# Reading a minibinder interface with enoyl-CoA hydratase

The target is enoyl-CoA hydratase from Hyphomicrobiales.

Target sequence: MVVEVDRQGAVGIVTLNLPEARNALSREMIRALAAALDELERDAAIAAIVLSGREVFCAGADIAEMRGIDLATVLAEDFSGCCDRLATCAKPLIAAVEGYAIGGGCELIEMCDLVIAGIGAKFGHPEIAFGTLSGGGGTQRLARAVGRARAMDLILTGRLISAIEAERIGLISRVVEDGEAHQAAREAAKLIAAHPVRAVRFAKQAVDRAVSAGLADGLALERRLFHLSFATGELPPRLDRFLTRRSPRR

Starting binder: MSEAEKVLMAARAMDDPAKEELIDMAGEIVRVAKTPQDYEYFNQLYEVLAAQYLKTKAKEARQ

Here is the predicted structure of the unmutated complex.
Amino acid sequence: MVVEVDRQGAVGIVTLNLPEARNALSREMIRALAAALDELERDAAIAAIVLSGREVFCAGADIAEMRGIDLATVLAEDFSGCCDRLATCAKPLIAAVEGYAIGGGCELIEMCDLVIAGIGAKFGHPEIAFGTLSGGGGTQRLARAVGRARAMDLILTGRLISAIEAERIGLISRVVEDGEAHQAAREAAKLIAAHPVRAVRFAKQAVDRAVSAGLADGLALERRLFHLSFATGELPPRLDRFLTRRSPRR
Amino acid sequence: MSEAEKVLMAARAMDDPAKEELIDMAGEIVRVAKTPQDYEYFNQLYEVLAAQYLKTKAKEARQ
Repeated sequence: MVVEVDRQGAVGIVTLNLPEARNALSREMIRALAAALDELERDAAIAAIVLSGREVFCAGADIAEMRGIDLATVLAEDFSGCCDRLATCAKPLIAAVEGYAIGGGCELIEMCDLVIAGIGAKFGHPEIAFGTLSGGGGTQRLARAVGRARAMDLILTGRLISAIEAERIGLISRVVEDGEAHQAAREAAKLIAAHPVRAVRFAKQAVDRAVSAGLADGLALERRLFHLSFATGELPPRLDRFLTRRSPRR
Repeated sequence: MSEAEKVLMAARAMDDPAKEELIDMAGEIVRVAKTPQDYEYFNQLYEVLAAQYLKTKAKEARQ
């Protein structure tokens, strides 16, 4: 299976499993990844999803497959070279990156909510060297995450950056020791999964709106989601539990 | 009909839905929203939920 799905409590684990091809994003890999996300999104027991790769995360598009693609094909298929399904995933996505997240692989992590990487990991968008550009949203998401000047430096030069630089500029969330990214991502996912599902979903949706809308529209959505969180009935019992711990009178 | 509008229409067709289900559908509208109009469909479901909640609380306060 080019994509493996595992479950650990309320955490779904999706593993890209074609290490001999460095988990390149062929059409088969893209379809399998989308199907895995569909499966975990339907599972009411799953509250957060970790995305990882066997040996390395993802070294980008399948170059052999791309050699067979022309304008007519990309127009007919609306080909992106990336798994757009990640952008519509409602459940939190945590990427665990070892080795490489480049090209389409970098686009994958740009659609994740948290990105935790081993210190030796490399990131970038080298598509320019092949005569193309990031077709899965990389020019747009990168620029929003790190600003136009840094995005231009990465996109136009095609240079790869270290995990340290990626964290410093805001492309990724955290750096850990090599080999520890998977465990750190699962720990973060477990922490997220311990929170009320609706509050987590609404918080993610509110933050996501900041990258797609002007401030006024983002604030309007945030306020309504905030109001709706008071209708779930979760807040009073959780406040009571907090107050009980501070005043142990049970 | 957009995916967001389909979710709103489904919510309006439900007979006495649980508030949690409507809240989940409101989140689904946001997930699939692509245009400013789609966010207006979210606003419409938000108003339905707000009105339902206040009506229930007003009834409880009279008891």

Every structure and binding outcome here is computed, and none has been measured.

## Aromatic side chains and the packing between helices

Problem: The binder's Tyr46 lies against target Arg224, His227 and Leu228 and hydrogen-bonds to the histidine. Would the binder bind better or worse after Y46W?

Solution: Far worse, by prediction, so the starting design remains the current lead. No reliable complex emerges. Tryptophan is bulkier and lacks the hydroxyl, so it may spoil both the fit and the hydrogen bond.

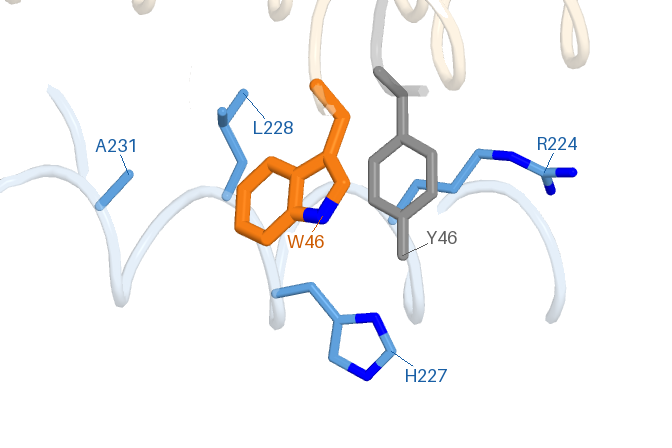
Y46W, with the old side chain gray, the new one orange, and target Arg224, His227, Leu228 and Ala231 blue. These views use one predicted model apiece and draw its polar contacts as dashes; the discussion ignores those that don't recur across predictions.

Problem: Binder Ala26 grazes target Leu228, while Tyr39 rests on target Arg209. Do A26L and Y39F together raise, lower or preserve binding?

Solution: They lower predicted binding sharply, leaving the binder's placement uncertain. Crowding at 26 or the missing hydroxyl at 39 could be responsible.

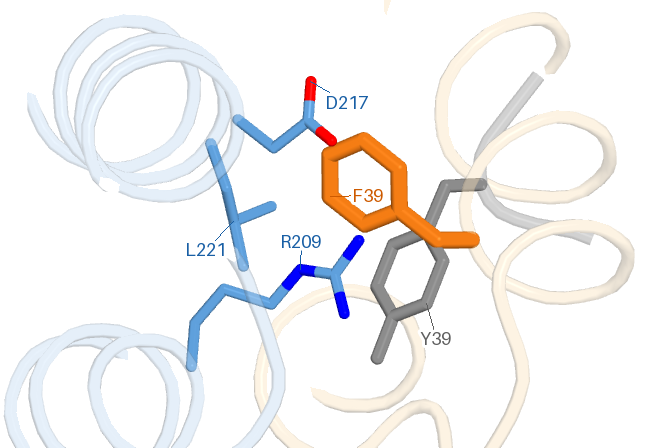
Y39F, overlaid on the earlier design's pose, near target Arg209, Asp217 and Leu221.

Problem: Binder Lys19 just reaches target Ala231, and Ile23 sits against target Phe202, Ala231 and Thr232. Should a variant with K19V and I23L bind worse than the current lead?

Solution: No, it is predicted to bind better, and both changes carry forward. Val19 still only brushes Ala231, while Leu23 keeps the old partners and adds target Arg198 and Leu228. Branching farther from the backbone may suit this patch, although the round cannot separate the two changes.

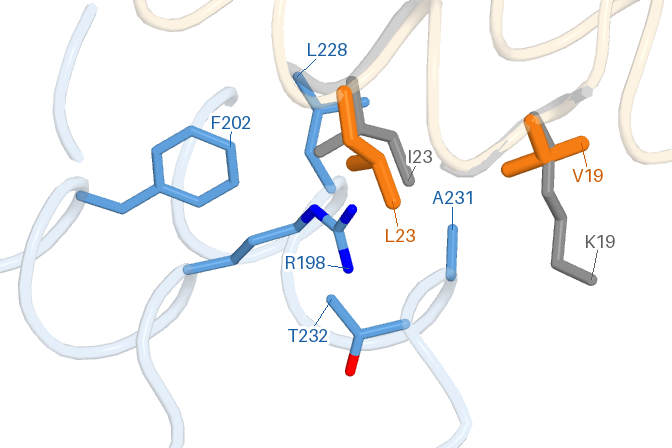
I23L and K19V beside target Arg198, Phe202, Leu228, Ala231 and Thr232.

Problem: Binder Leu23 now covers that patch, and Val30 meets target Gln205 and Leu221. Do L23G and V30T improve complementarity?

Solution: No, modelled binding worsens greatly, with no dependable pose. Glycine removes a side chain and can loosen a helix, while threonine brings a hydroxyl to a partly greasy contact. Either could hurt.

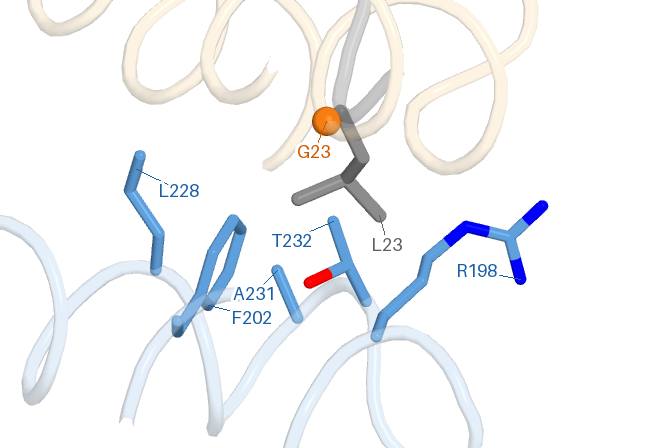
L23G facing target Arg198, Phe202, Leu228, Ala231 and Thr232.

Problem: Binder Tyr53 leans on target Ala231. Is Y53M expected to increase affinity?

Solution: No, a large decrease is expected, and the bound arrangement is uncertain. A flat ring may cover alanine better than a flexible chain does, but so modest a contact hardly explains the size of the loss.

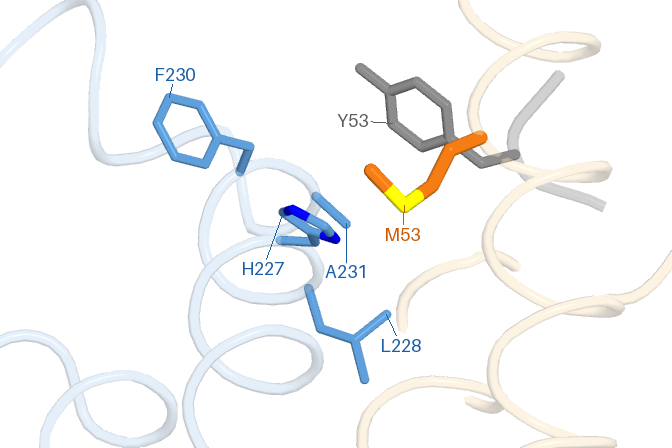
Y53M near target His227, Leu228, Phe230 and Ala231.

Problem: Binder Phe42 nestles among target Leu221, Arg224, Leu225 and Leu228, and Leu23 occupies the patch by target Phe202. Is L23Y with F42I harmful or helpful?

Solution: Very harmful, according to a prediction that finds no convincing complex. Tyrosine may be too large at 23, isoleucine too short at 42, or both.

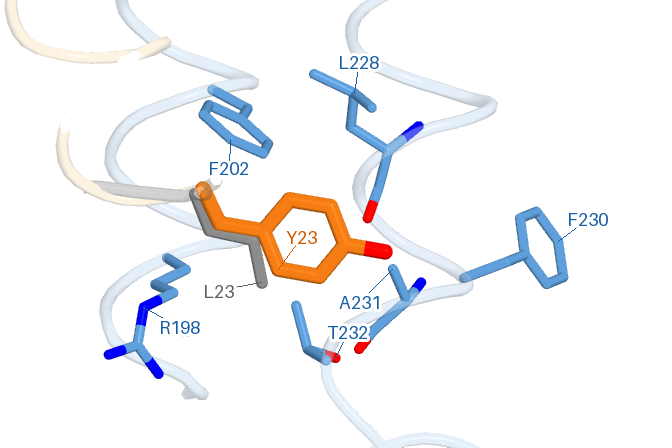
L23Y, overlaid on the earlier design's pose, among target Arg198, Phe202, Leu228 and their neighbours.

Problem: Binder Leu49 touches target Leu228. Would binding be better or worse after L49I?

Solution: Better, the prediction says, and Ile49 joins the current lead. It touches the same Leu228. Its different branching may fit more snugly, though the contacts alone do not explain the gain.

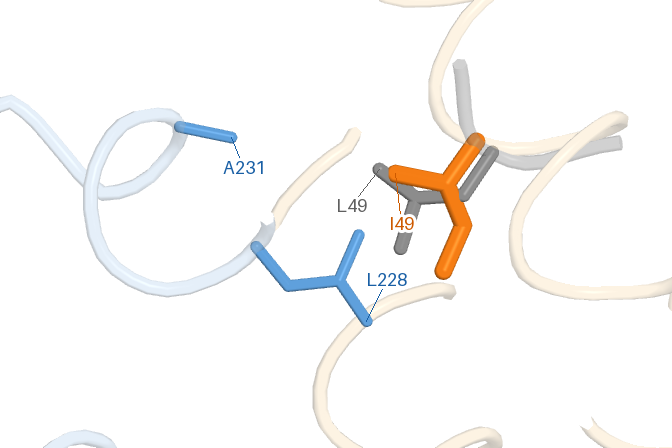
L49I beside target Leu228 and Ala231.

## Around the target's Arg198

Problem: Binder Glu20 lies along target Arg198. Does E20L raise, lower or preserve binding?

Solution: It lowers computed binding greatly, so the current lead stands. Leu20 meets target Arg198 and Thr232, but binder Leu23 loses touch with target Phe202. The packing may have shifted, and removing an acid near arginine may add to the cost.

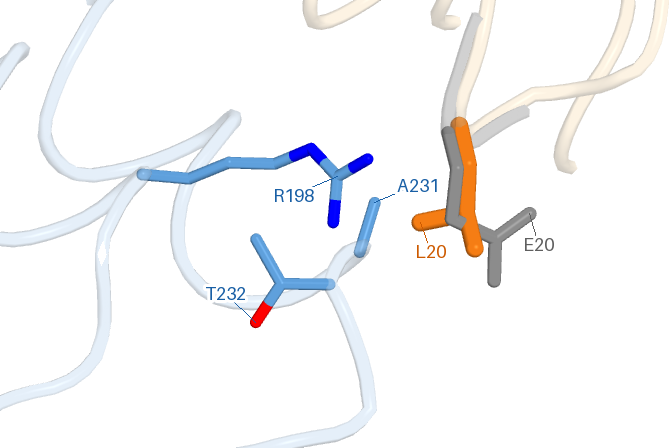
E20L near target Arg198, Ala231 and Thr232.

Problem: Binder Asp24 forms a salt bridge with target Arg198. Should the D24W variant bind worse than the current lead?

Solution: Yes, it is predicted to. Trp24 lies against target Arg198 and Arg201, binder Glu20 takes over the bridge to Arg198, and binder Leu23 parts from target Phe202. The new contacts seem to repay only part of the loss.

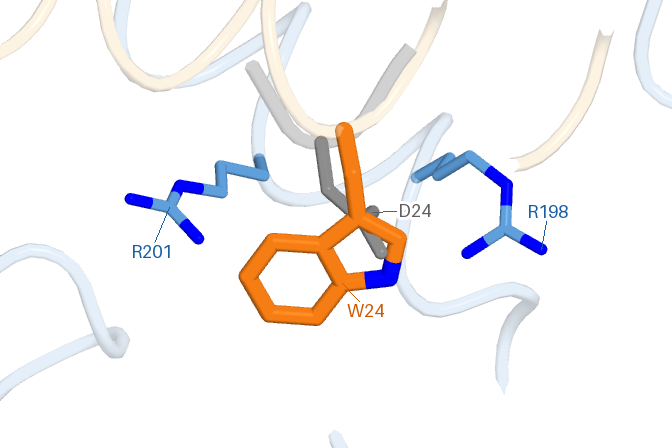
D24W beside target Arg198 and Arg201.

## Along the two contact helices

Problem: Binder Tyr39 rests on target Arg209. Does Y39Q improve complementarity?

Solution: No, predicted binding is much worse, and the binder cannot be placed with confidence. Glutamine is polar but probably cannot replace the broad face that a ring offers arginine.

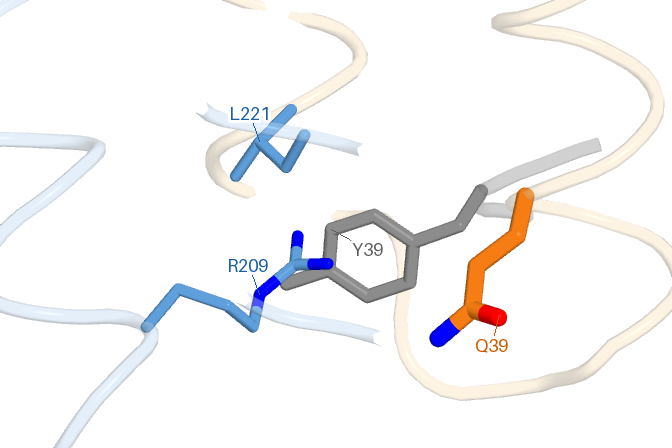
Y39Q near target Arg209 and Leu221.

Problem: Binder Phe42 spans target Leu221, Arg224, Leu225 and Leu228. Is F42V expected to increase affinity?

Solution: No, a steep fall is expected. Val42 merely skims Leu221, and a new contact between binder Ala26 and target Phe202 does not compensate. This site appears to need reach as well as hydrophobicity.

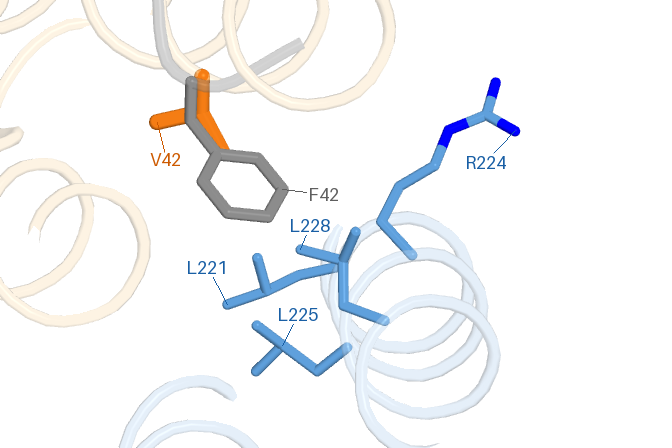
F42V facing target Leu221, Arg224, Leu225 and Leu228.

Problem: Binder Gly27 makes a backbone hydrogen bond to target Gln205, and Ile49 contacts target Leu228. Is G27L with I49L harmful or helpful?

Solution: Harmful, as modelled. Leu27 keeps the hydrogen bond and adds contact with target Arg201 and Phe202, while Leu49 still meets Leu228. Arg201 loses its salt bridge to binder Glu28, though it also escapes the like charge of binder Arg31. Leu27 may displace that arginine, but undoing the favourable L49I could itself explain the decline.

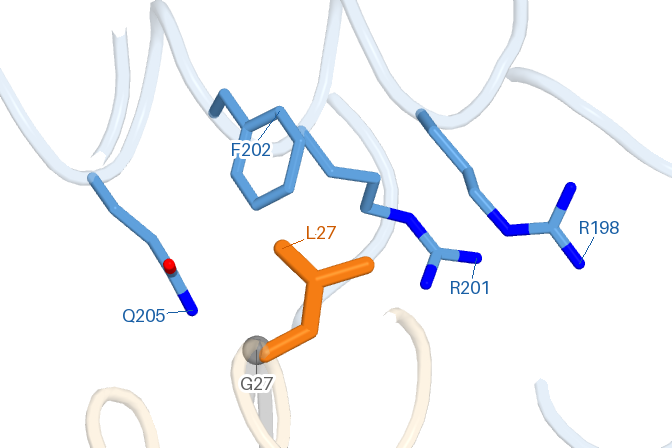
G27L among target Arg198, Arg201, Phe202 and Gln205.

Problem: Binder Leu23 touches target Arg198, Phe202, Leu228, Ala231 and Thr232, and Asn43 lies against target Arg224 and hydrogen-bonds to it. Do L23F and N43D raise, lower or preserve binding?

Solution: They lower predicted binding a great deal. Asp43 gains a salt bridge to Arg224, but Phe23 misses Phe202, and binder Phe42 loses Leu228. The larger ring may wedge the surfaces apart, although neither change is tested alone.

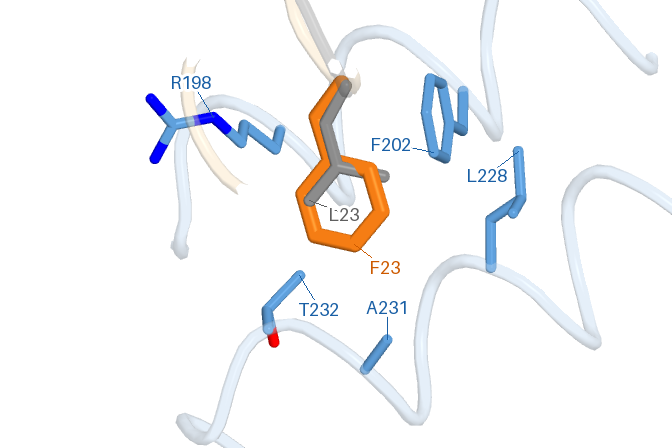
L23F beside target Arg198, Phe202, Leu228, Ala231 and Thr232.

## The charged rim and the core beside it

Problem: Binder Arg31 touches target Ala90 and sits near the like charge of target Arg201, while Tyr53 covers target Ala231. Should R31K with Y53E bind worse than the current lead?

Solution: Yes, weaker binding is predicted. Lys31 keeps Ala90 and forms a salt bridge with target Glu41, but lies close to positive target Arg85. Glu53 still meets Ala231. That repulsion, or an acid against a nonpolar surface, may outweigh the new bridge.

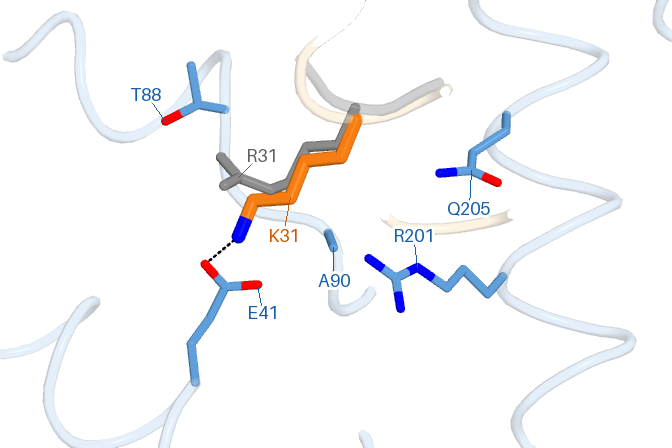
R31K near target Glu41, Thr88, Ala90, Arg201 and Gln205.

Problem: Binder Asp24 pairs its charge with target Arg198. Does D24Y improve complementarity?

Solution: No, computed binding is far worse. Tyr24 scarcely reaches Arg198, and no substitute bridge appears as it does with tryptophan, which may explain the heavier loss.

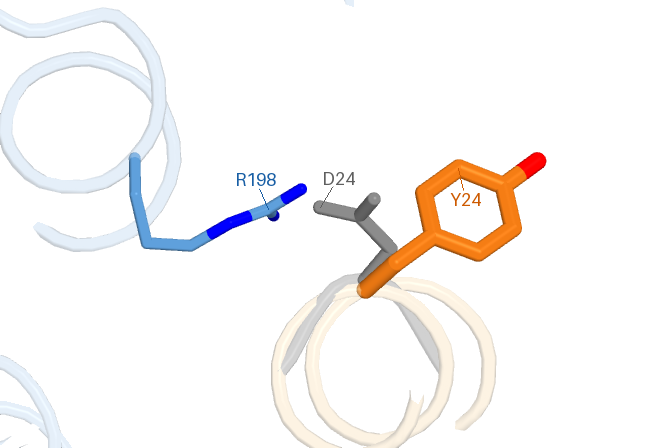
D24Y beside target Arg198.

Problem: Binder Glu20 lies along target Arg198, and Asn43 hydrogen-bonds to target Arg224. Are E20L and N43D together expected to increase affinity?

Solution: Yes, an increase is expected, and both enter the current lead. Leu20 contacts target Arg198 and Thr232, Asp43 forms a salt bridge with Arg224, and binder Leu23 keeps target Phe202. Only N43D separates this variant from the poorly ranked E20L, so the bridge may steady a pose in which Leu20 fits. Whether Leu20 adds anything itself is unresolved.

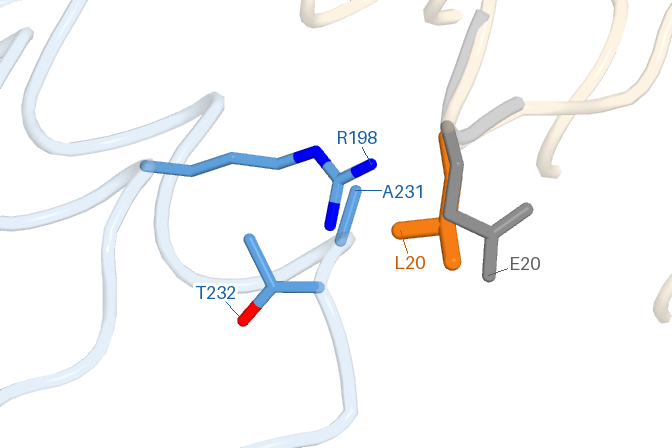
E20L facing target Arg198, Ala231 and Thr232.

Problem: Binder Leu23 fills its patch between target Arg198, Phe202 and Ala231, and Val30 meets target Gln205 and Leu221. Is L23M with V30M harmful or helpful?

Solution: Harmful, by prediction, so neither is kept. Met23 gives up Arg198 and Ala231, while Met30 adds target Phe202 and Leu225. Flexible methionines may cost more to hold in place than their reach returns.

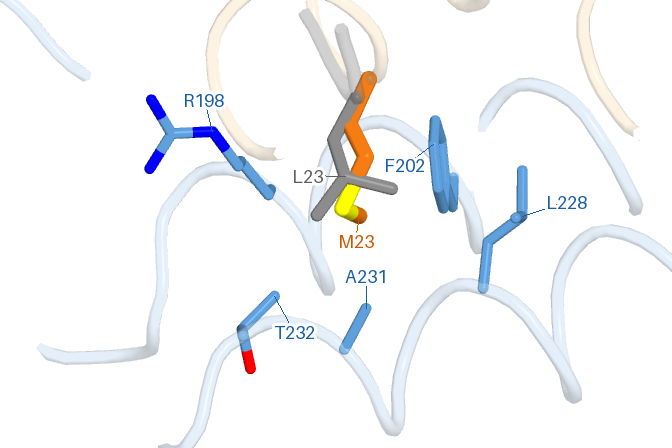
L23M among target Arg198, Phe202, Leu228, Ala231 and Thr232.

## The whole interface

The best design carries K19V, E20L, I23L, N43D and L49I. Its interface is confidently modelled, and it is predicted to bind far better than the start.

Final binder: MSEAEKVLMAARAMDDPAVLELLDMAGEIVRVAKTPQDYEYFDQLYEVIAAQYLKTKAKEARQ

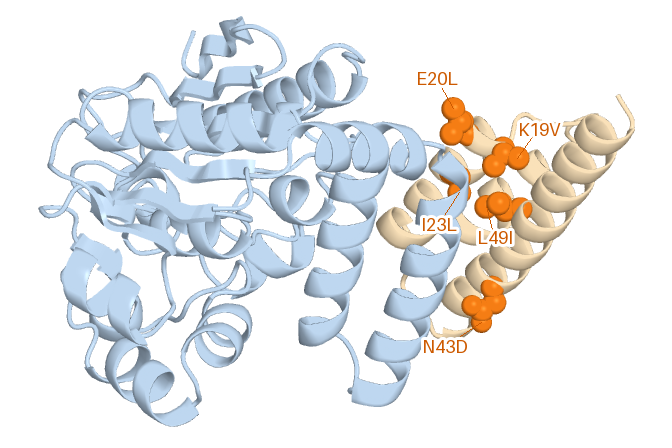
The final complex, with the target pale blue, the binder pale orange, and side chains that differ from the start as orange spheres.

The predictions favor a closely fitted nonpolar core over target Phe202, Leu221, Leu225 and Leu228. The binder supplies it with leucine at 23, valine at 30, phenylalanine at 42 and isoleucine at 49, flanked by tyrosines at 39, 46 and 53. The evidence for 23 and 30, and for glycine at 27, comes only from paired changes.

Around that core, they favor acids facing the target's arginines: binder Asp24 with Arg198, Glu28 (never varied) with Arg201, and Asp43 with Arg224. Leucine at 20 fares well only alongside Asp43. They disfavor shrinking Phe42, replacing those tyrosines, trading Asp24 for a ring, and combinations that empty position 23 or fill it with an aromatic or methionine.